Mutating a nanobody against a Closterium RNase H-like domain

The target is a reverse transcriptase RNase H-like domain-containing protein from the Closterium peracerosum-strigosum-littorale complex, possibly just one domain of it: MSPPVLRIADSERPFEVITDASDIAIGAVLMQDFGNGLQPIAYESRKMQSAERNYPVHYKEMLAIVYAFKMWRCYLTGADVTVRTDHKSL

The starting nanobody is: EVQLVESGGGLVQPGGSLRLSCAASGYTSGIILTGWYRQAPGKGREFVAAIDADGFTAYADSVKGRFTISRDNSKNTVYLQMNSLRAEDTAVYYCAALHEYEPFAMYWGQGTQVTVSS

The site combines a helical face of the target, including H58, Y59, M62, I65, V66, F69 and R73, with a loop and strand running from T77 to R84. The binder's CDR1 and CDR3 lie on the helical face, while CDR2 reaches from F69 to the strand. Numbering is sequential along each chain rather than by an antibody scheme. All structures and outcomes here come from computational prediction, and none is measured. Mutations are always in the binder, and each is made on the working design, the best so far.

Design 1 is T34K+A96L, and against the starting sequence it is predicted to bind more weakly. Binder A96 packs against target M62, which T34 only grazes. The variant has no reliable pose, so crowding around M62 by either larger side chain is only a guess.

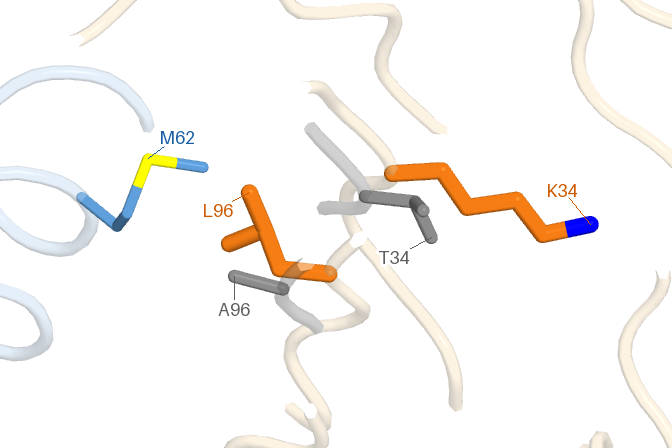
T34K+A96L beside target M62, with old side chains in gray, new ones in orange and target residues in blue. Throughout, dashed lines are the polar contacts of just the one model drawn; the text counts only contacts that most of the models share.

With F56Y+A58Y in place, design 2 is predicted to fall far short of the working design. Binder F56 lies on target F69, R73 and T77, and A58 sits against F69 and V83. No dependable pose emerges. A tyrosine may not fit the alanine's space, though neither mutation is tested alone.

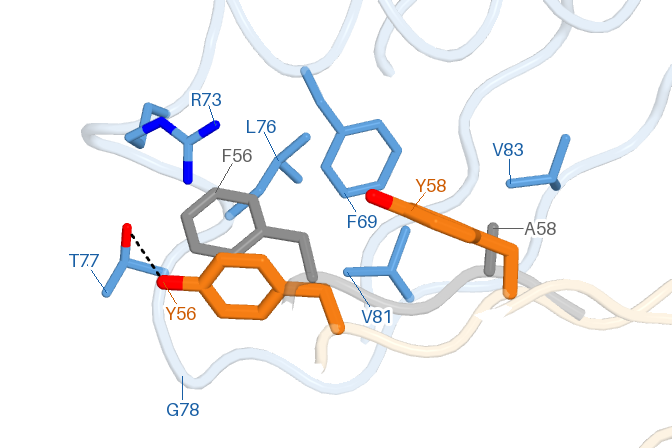
F56Y+A58Y with target F69, R73, T77 and V83.

For design 3, F104Y, the modelled interface binds about as well as before. The phenylalanine only brushes target Y55, whereas the tyrosine packs on target Y59 and makes a backbone hydrogen bond with it. These contacts bring no clear benefit, and F104 stays.

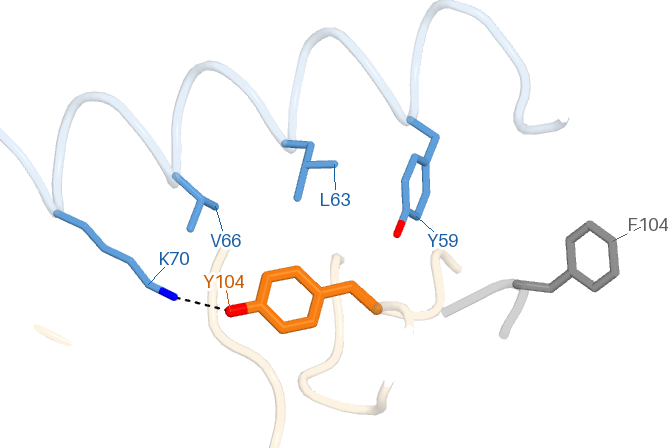
F104Y near target Y59, with the old binder laid onto the new pose.

Owing to F56I+F104S, the predicted complex strengthens in design 4. I56 keeps the contacts with target F69, R73 and T77 and adds L76, while binder A58 now reaches target V81. S104 packs on target Y55 and forms a backbone hydrogen bond with it. A branched aliphatic side chain may fit the hydrophobic patch by L76 better than a flat ring, but either mutation could be responsible. Both enter the working design.

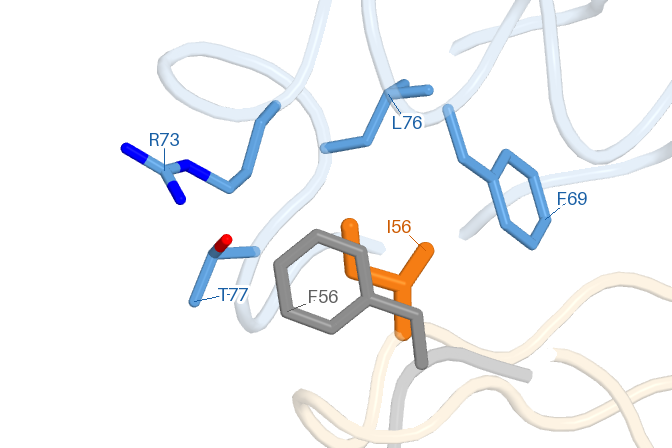
F56I among target F69, R73, L76 and T77.

Design 5, G35P+A58F, is predicted to bind far more weakly than the working design and yields no trustworthy pose. Binder G35 skims target M62, and A58 is tucked against F69, V81 and V83. This second large loss with a ring at 58 suggests tight space there, although proline could also distort the backbone at 35.

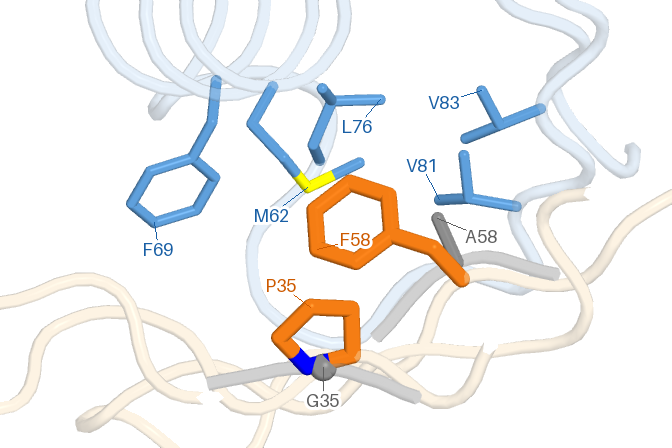
G35P+A58F with target M62, F69, V81 and V83.

With D52I+I56L, design 6 is expected to underperform the working design. I52 rests on target F69 just as the aspartate does, so its hydrophobicity buys no new partner. L56 keeps F69, L76 and T77 but lets go of R73. Binder L33 also loses target F69, and A58 loses V81, suggesting a looser fit around this patch.

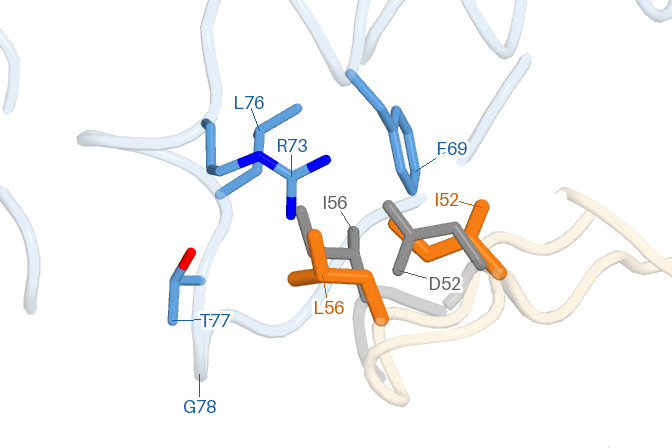
D52I+I56L near target F69, R73, L76 and T77.

For design 7, L33R+I56F, predicted binding is far worse, and the binder finds no convincing placement. Binder L33 normally nestles among target M62, I65, V66 and F69. Since the starting design accommodates F56, the likelier cause is a charged arginine on that nonpolar surface.

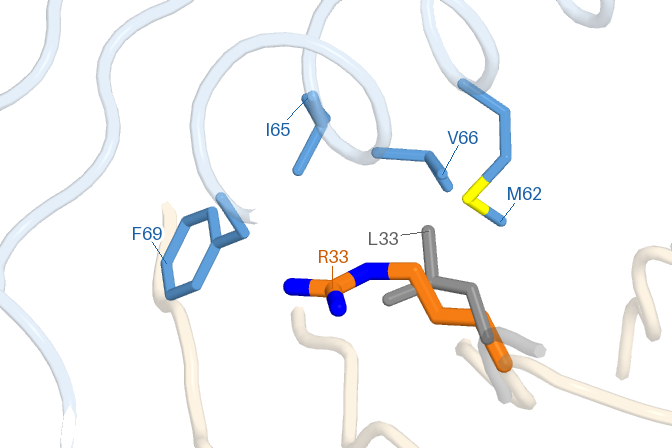
L33R against target M62, I65, V66 and F69.

After I32L+I56M, the computed complex in design 8 holds about as well as before. L32 takes over the packing on target V66, and flexible M56 covers the same F69, R73, L76 and T77 as isoleucine. Binder A58 slips off target V81. These conservative swaps appear tolerated, but neither is kept.

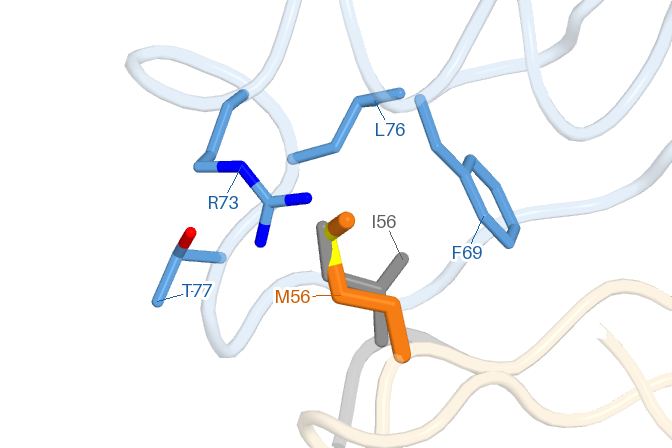
I56M among target F69, R73, L76 and T77.

Design 9, I56W+E102A, comes out as a weaker predicted binder than the working design. Position 102 has no lasting target contact with either residue, which points toward the tryptophan. W56 retains target F69, L76 and T77 but loses R73, while binder L33 comes off F69 and A58 off V81. The bulky ring may push its neighbours out of place.

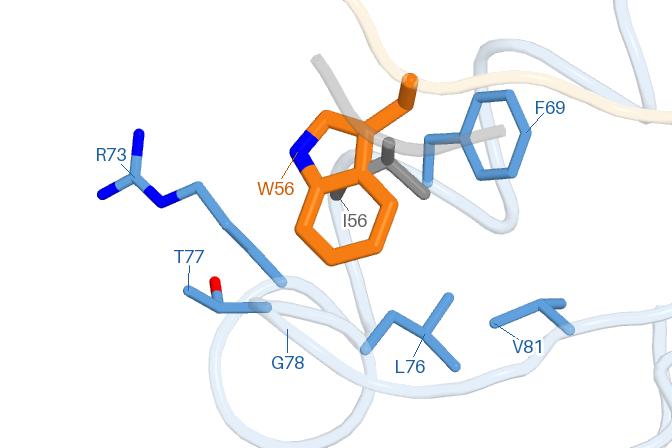
I56W with target F69, R73, L76, T77 and V81.

With I56R+L98W, design 10 is predicted to trail the working design. R56 keeps the isoleucine's packing partners and hydrogen-bonds to the backbone of target F69, but brings a positive charge close to target R73. W98 holds target Y59 and M62 while losing L63 and V66. Repulsion, lost packing or both may outweigh the new salt bridge from binder E100 to target K70 and the packing of P103 on target Y55.

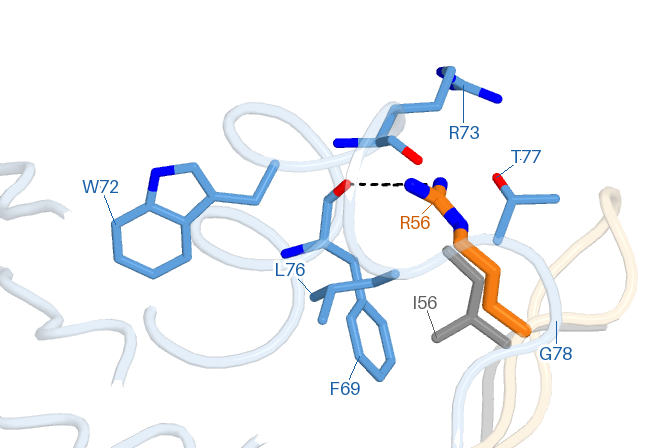
I56R beside target F69, R73, L76 and T77.

For design 11, L33K+Y59M, the interface is computed to bind far worse, with no settled pose. Binder Y59 pairs with target V81 and V83 through backbone hydrogen bonds, which methionine could in principle keep. Suspicion falls more on K33, another positive charge aimed at the hydrophobic surface around target M62 and I65.

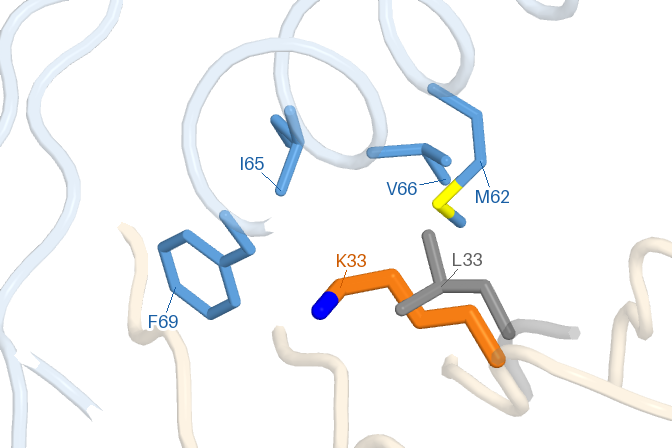
L33K against target M62, I65, V66 and F69.

Owing to I32L+T57K, the modelled complex tightens in design 12. L32 again packs on target V66. Where T57 only grazes target A79 and V81, K57 makes a backbone-to-backbone hydrogen bond with V81, and binder Y59 gains packing on target D80. Binder L33, F47 and A58 lose target F69, V83 and V81, respectively. I32L gave no gain alongside I56M, so better pairing with the target strand is a plausible explanation, though not an isolated one. Both mutations are carried forward.

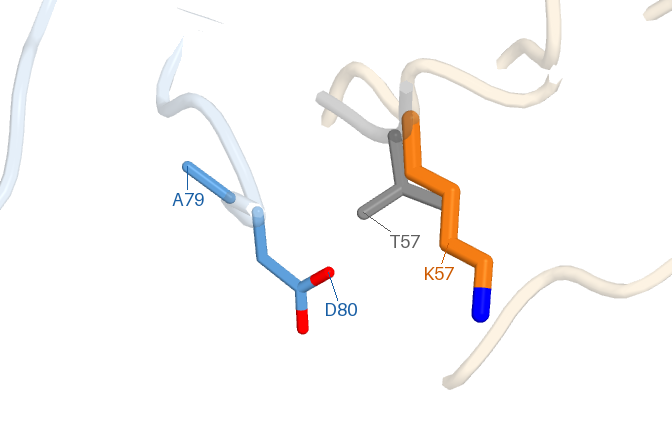
T57K near target A79 and D80.

Design 13, L98I+A105N, is predicted to bind about the same as the working design. I98 keeps target Y59 and M62 but drops L63, and N105 touches target Y59 more lightly than alanine does. Binder S104 picks up packing on target Y55 and a backbone hydrogen bond with target Y59, perhaps offsetting the losses. Neither mutation is retained.

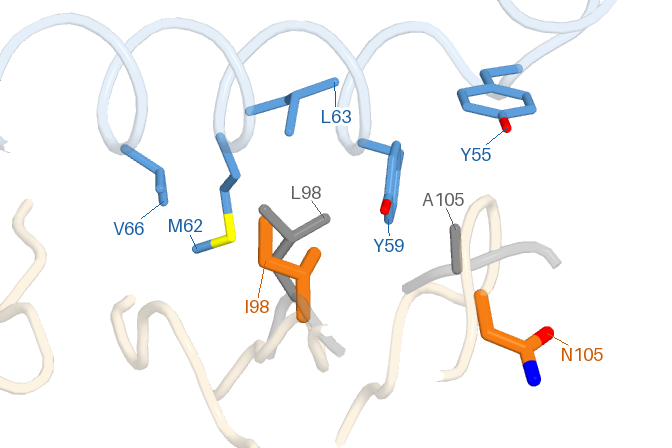
L98I+A105N with target Y55, Y59, M62 and L63.

With G35V+D52P, design 14 falls below the working design in predicted binding. V35 packs on target M62 more fully than glycine, P52 stays on F69, and S104 gains target Y55. However, binder L32 loses target V66, L33 loses I65, and R45 loses a backbone hydrogen bond with target S89. Added bulk or a stiffer CDR2 may lift CDR1 from the helix.

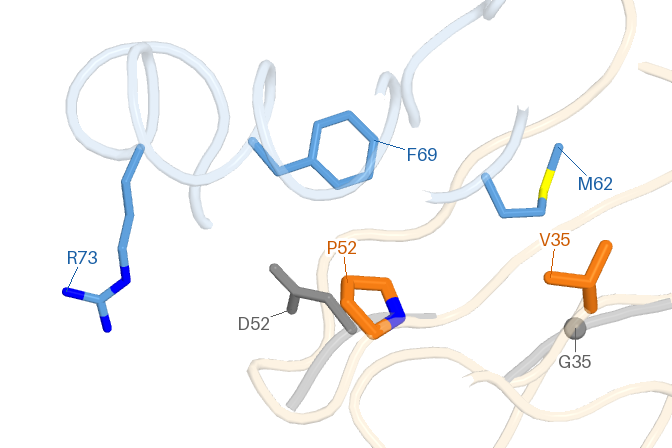
G35V+D52P with target M62, F69 and R73.

For design 15, Y59F+S104R, predicted binding is little different. Binder F59 preserves the packing on target D80 and the backbone bonds to V81 and V83, so the tyrosine hydroxyl seems dispensable. R104 adds a backbone hydrogen bond with target Y55, while binder R45 loses its bond with target S89. The working design stands.

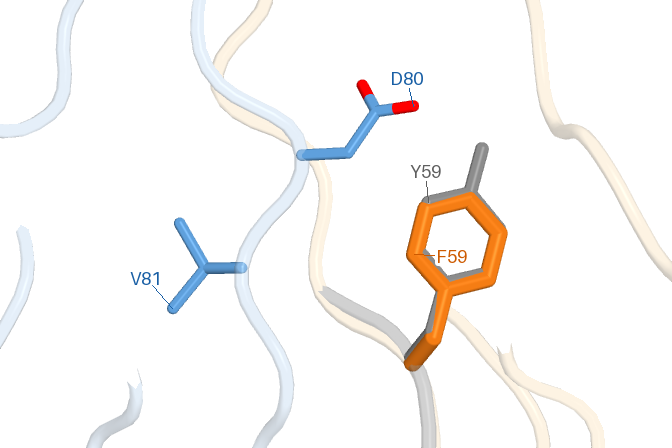
Y59F beside target D80 and V81.

After I56L+K57R, the computed complex in design 16 is about as stable as before. L56 holds target F69 and L76 but gives up R73 and T77. R57 keeps the backbone bond to target V81 and adds a salt bridge with D80. The effects may cancel or both be small, and neither mutation is adopted.

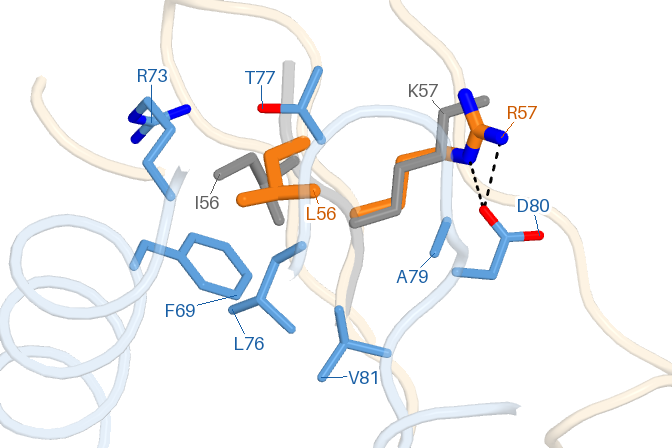
I56L+K57R with target F69, L76, D80 and V81.

Design 17, L33Y+Y59R, is expected to bind less tightly than the working design. Y33 adds target F69 to the leucine's partners. R59 forms a salt bridge with target D80 and keeps the backbone pairing with V83, though its hydrogen bond to V81 is no longer backbone to backbone. Binder L32 loses target V66, and Y37 loses its hydrogen bonds to target E61 and the H58 backbone. The new contacts may come at the expense of the surrounding fit.

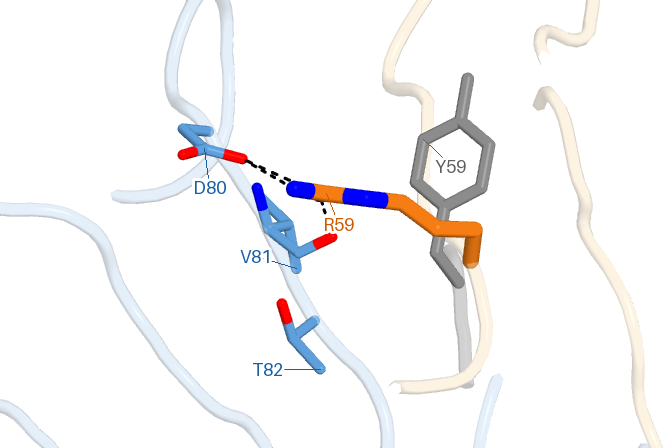
Y59R beside target D80, V81 and T82.

With A58G alone, design 18 is predicted to outbind the working design. Alanine packs on target F69 and V83, whereas glycine only skims these and V81. Binder F47 now reaches target V83 and K64 reaches V81, although Y37 loses its bond to the target H58 backbone and I56 leaves T77. Removing the methyl group may let the binder settle closer to the strand, consistent with the large losses in designs with rings here. G58 joins the working design.

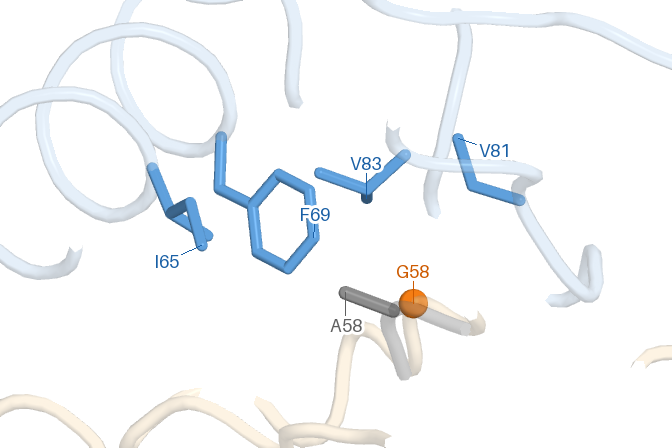
A58G among target I65, F69, V81 and V83.

For design 19, S29D+S104G, the modelled interface binds essentially as before. Position 29 makes no steady target contact with either residue, nor does S104 in the working design. G104 gains a backbone hydrogen bond with target Y59, while binder K64 loses target V81. Neither mutation is kept.

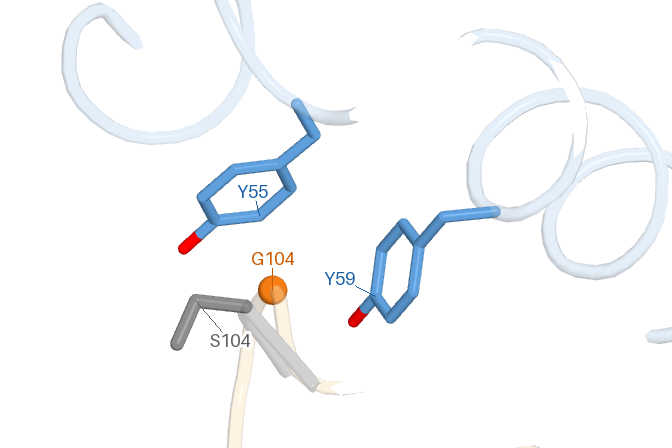
S104G near target Y55 and Y59.

The best overall is design 18, carrying I32L+F56I+T57K+A58G+F104S. It is predicted to bind far better than the start, with moderate confidence in the modelled interface.

Its sequence is: EVQLVESGGGLVQPGGSLRLSCAASGYTSGILLTGWYRQAPGKGREFVAAIDADGIKGYADSVKGRFTISRDNSKNTVYLQMNSLRAEDTAVYYCAALHEYEPSAMYWGQGTQVTVSS

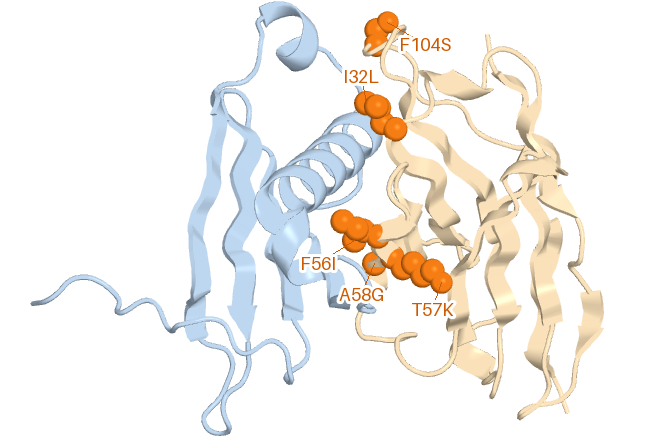
The final complex, with the target in pale blue, the binder in pale orange and side chains that differ from the start as orange spheres.

The predictions favor hydrophobic cover for the target's helical face. Binder L33 sits on target M62, I65 and V66, with A96, L98 and M106 also gathered around M62. Framework Y37, R45 and W108 pack on target H58, and Y37 hydrogen-bonds to E61. At binder 56, a medium aliphatic side chain such as isoleucine or methionine suits target F69, R73 and L76, with D54 nearby to pair with R73.

Along the target strand, the predictions favor close backbone pairing of binder 57 and 59 with V81 and V83: lysine or arginine at 57, glycine at 58, and tyrosine or phenylalanine at 59. Binder F47, D61 and K64 support this edge through target V83, R84 and T82, respectively, while binder 104 accepts varied side chains. The changes to avoid, though all were tried in pairs, are positive charge at 33, rings at 58, tryptophan or arginine at 56, replacement of D52, and extra bulk at 34, 35 or 96 beside target M62.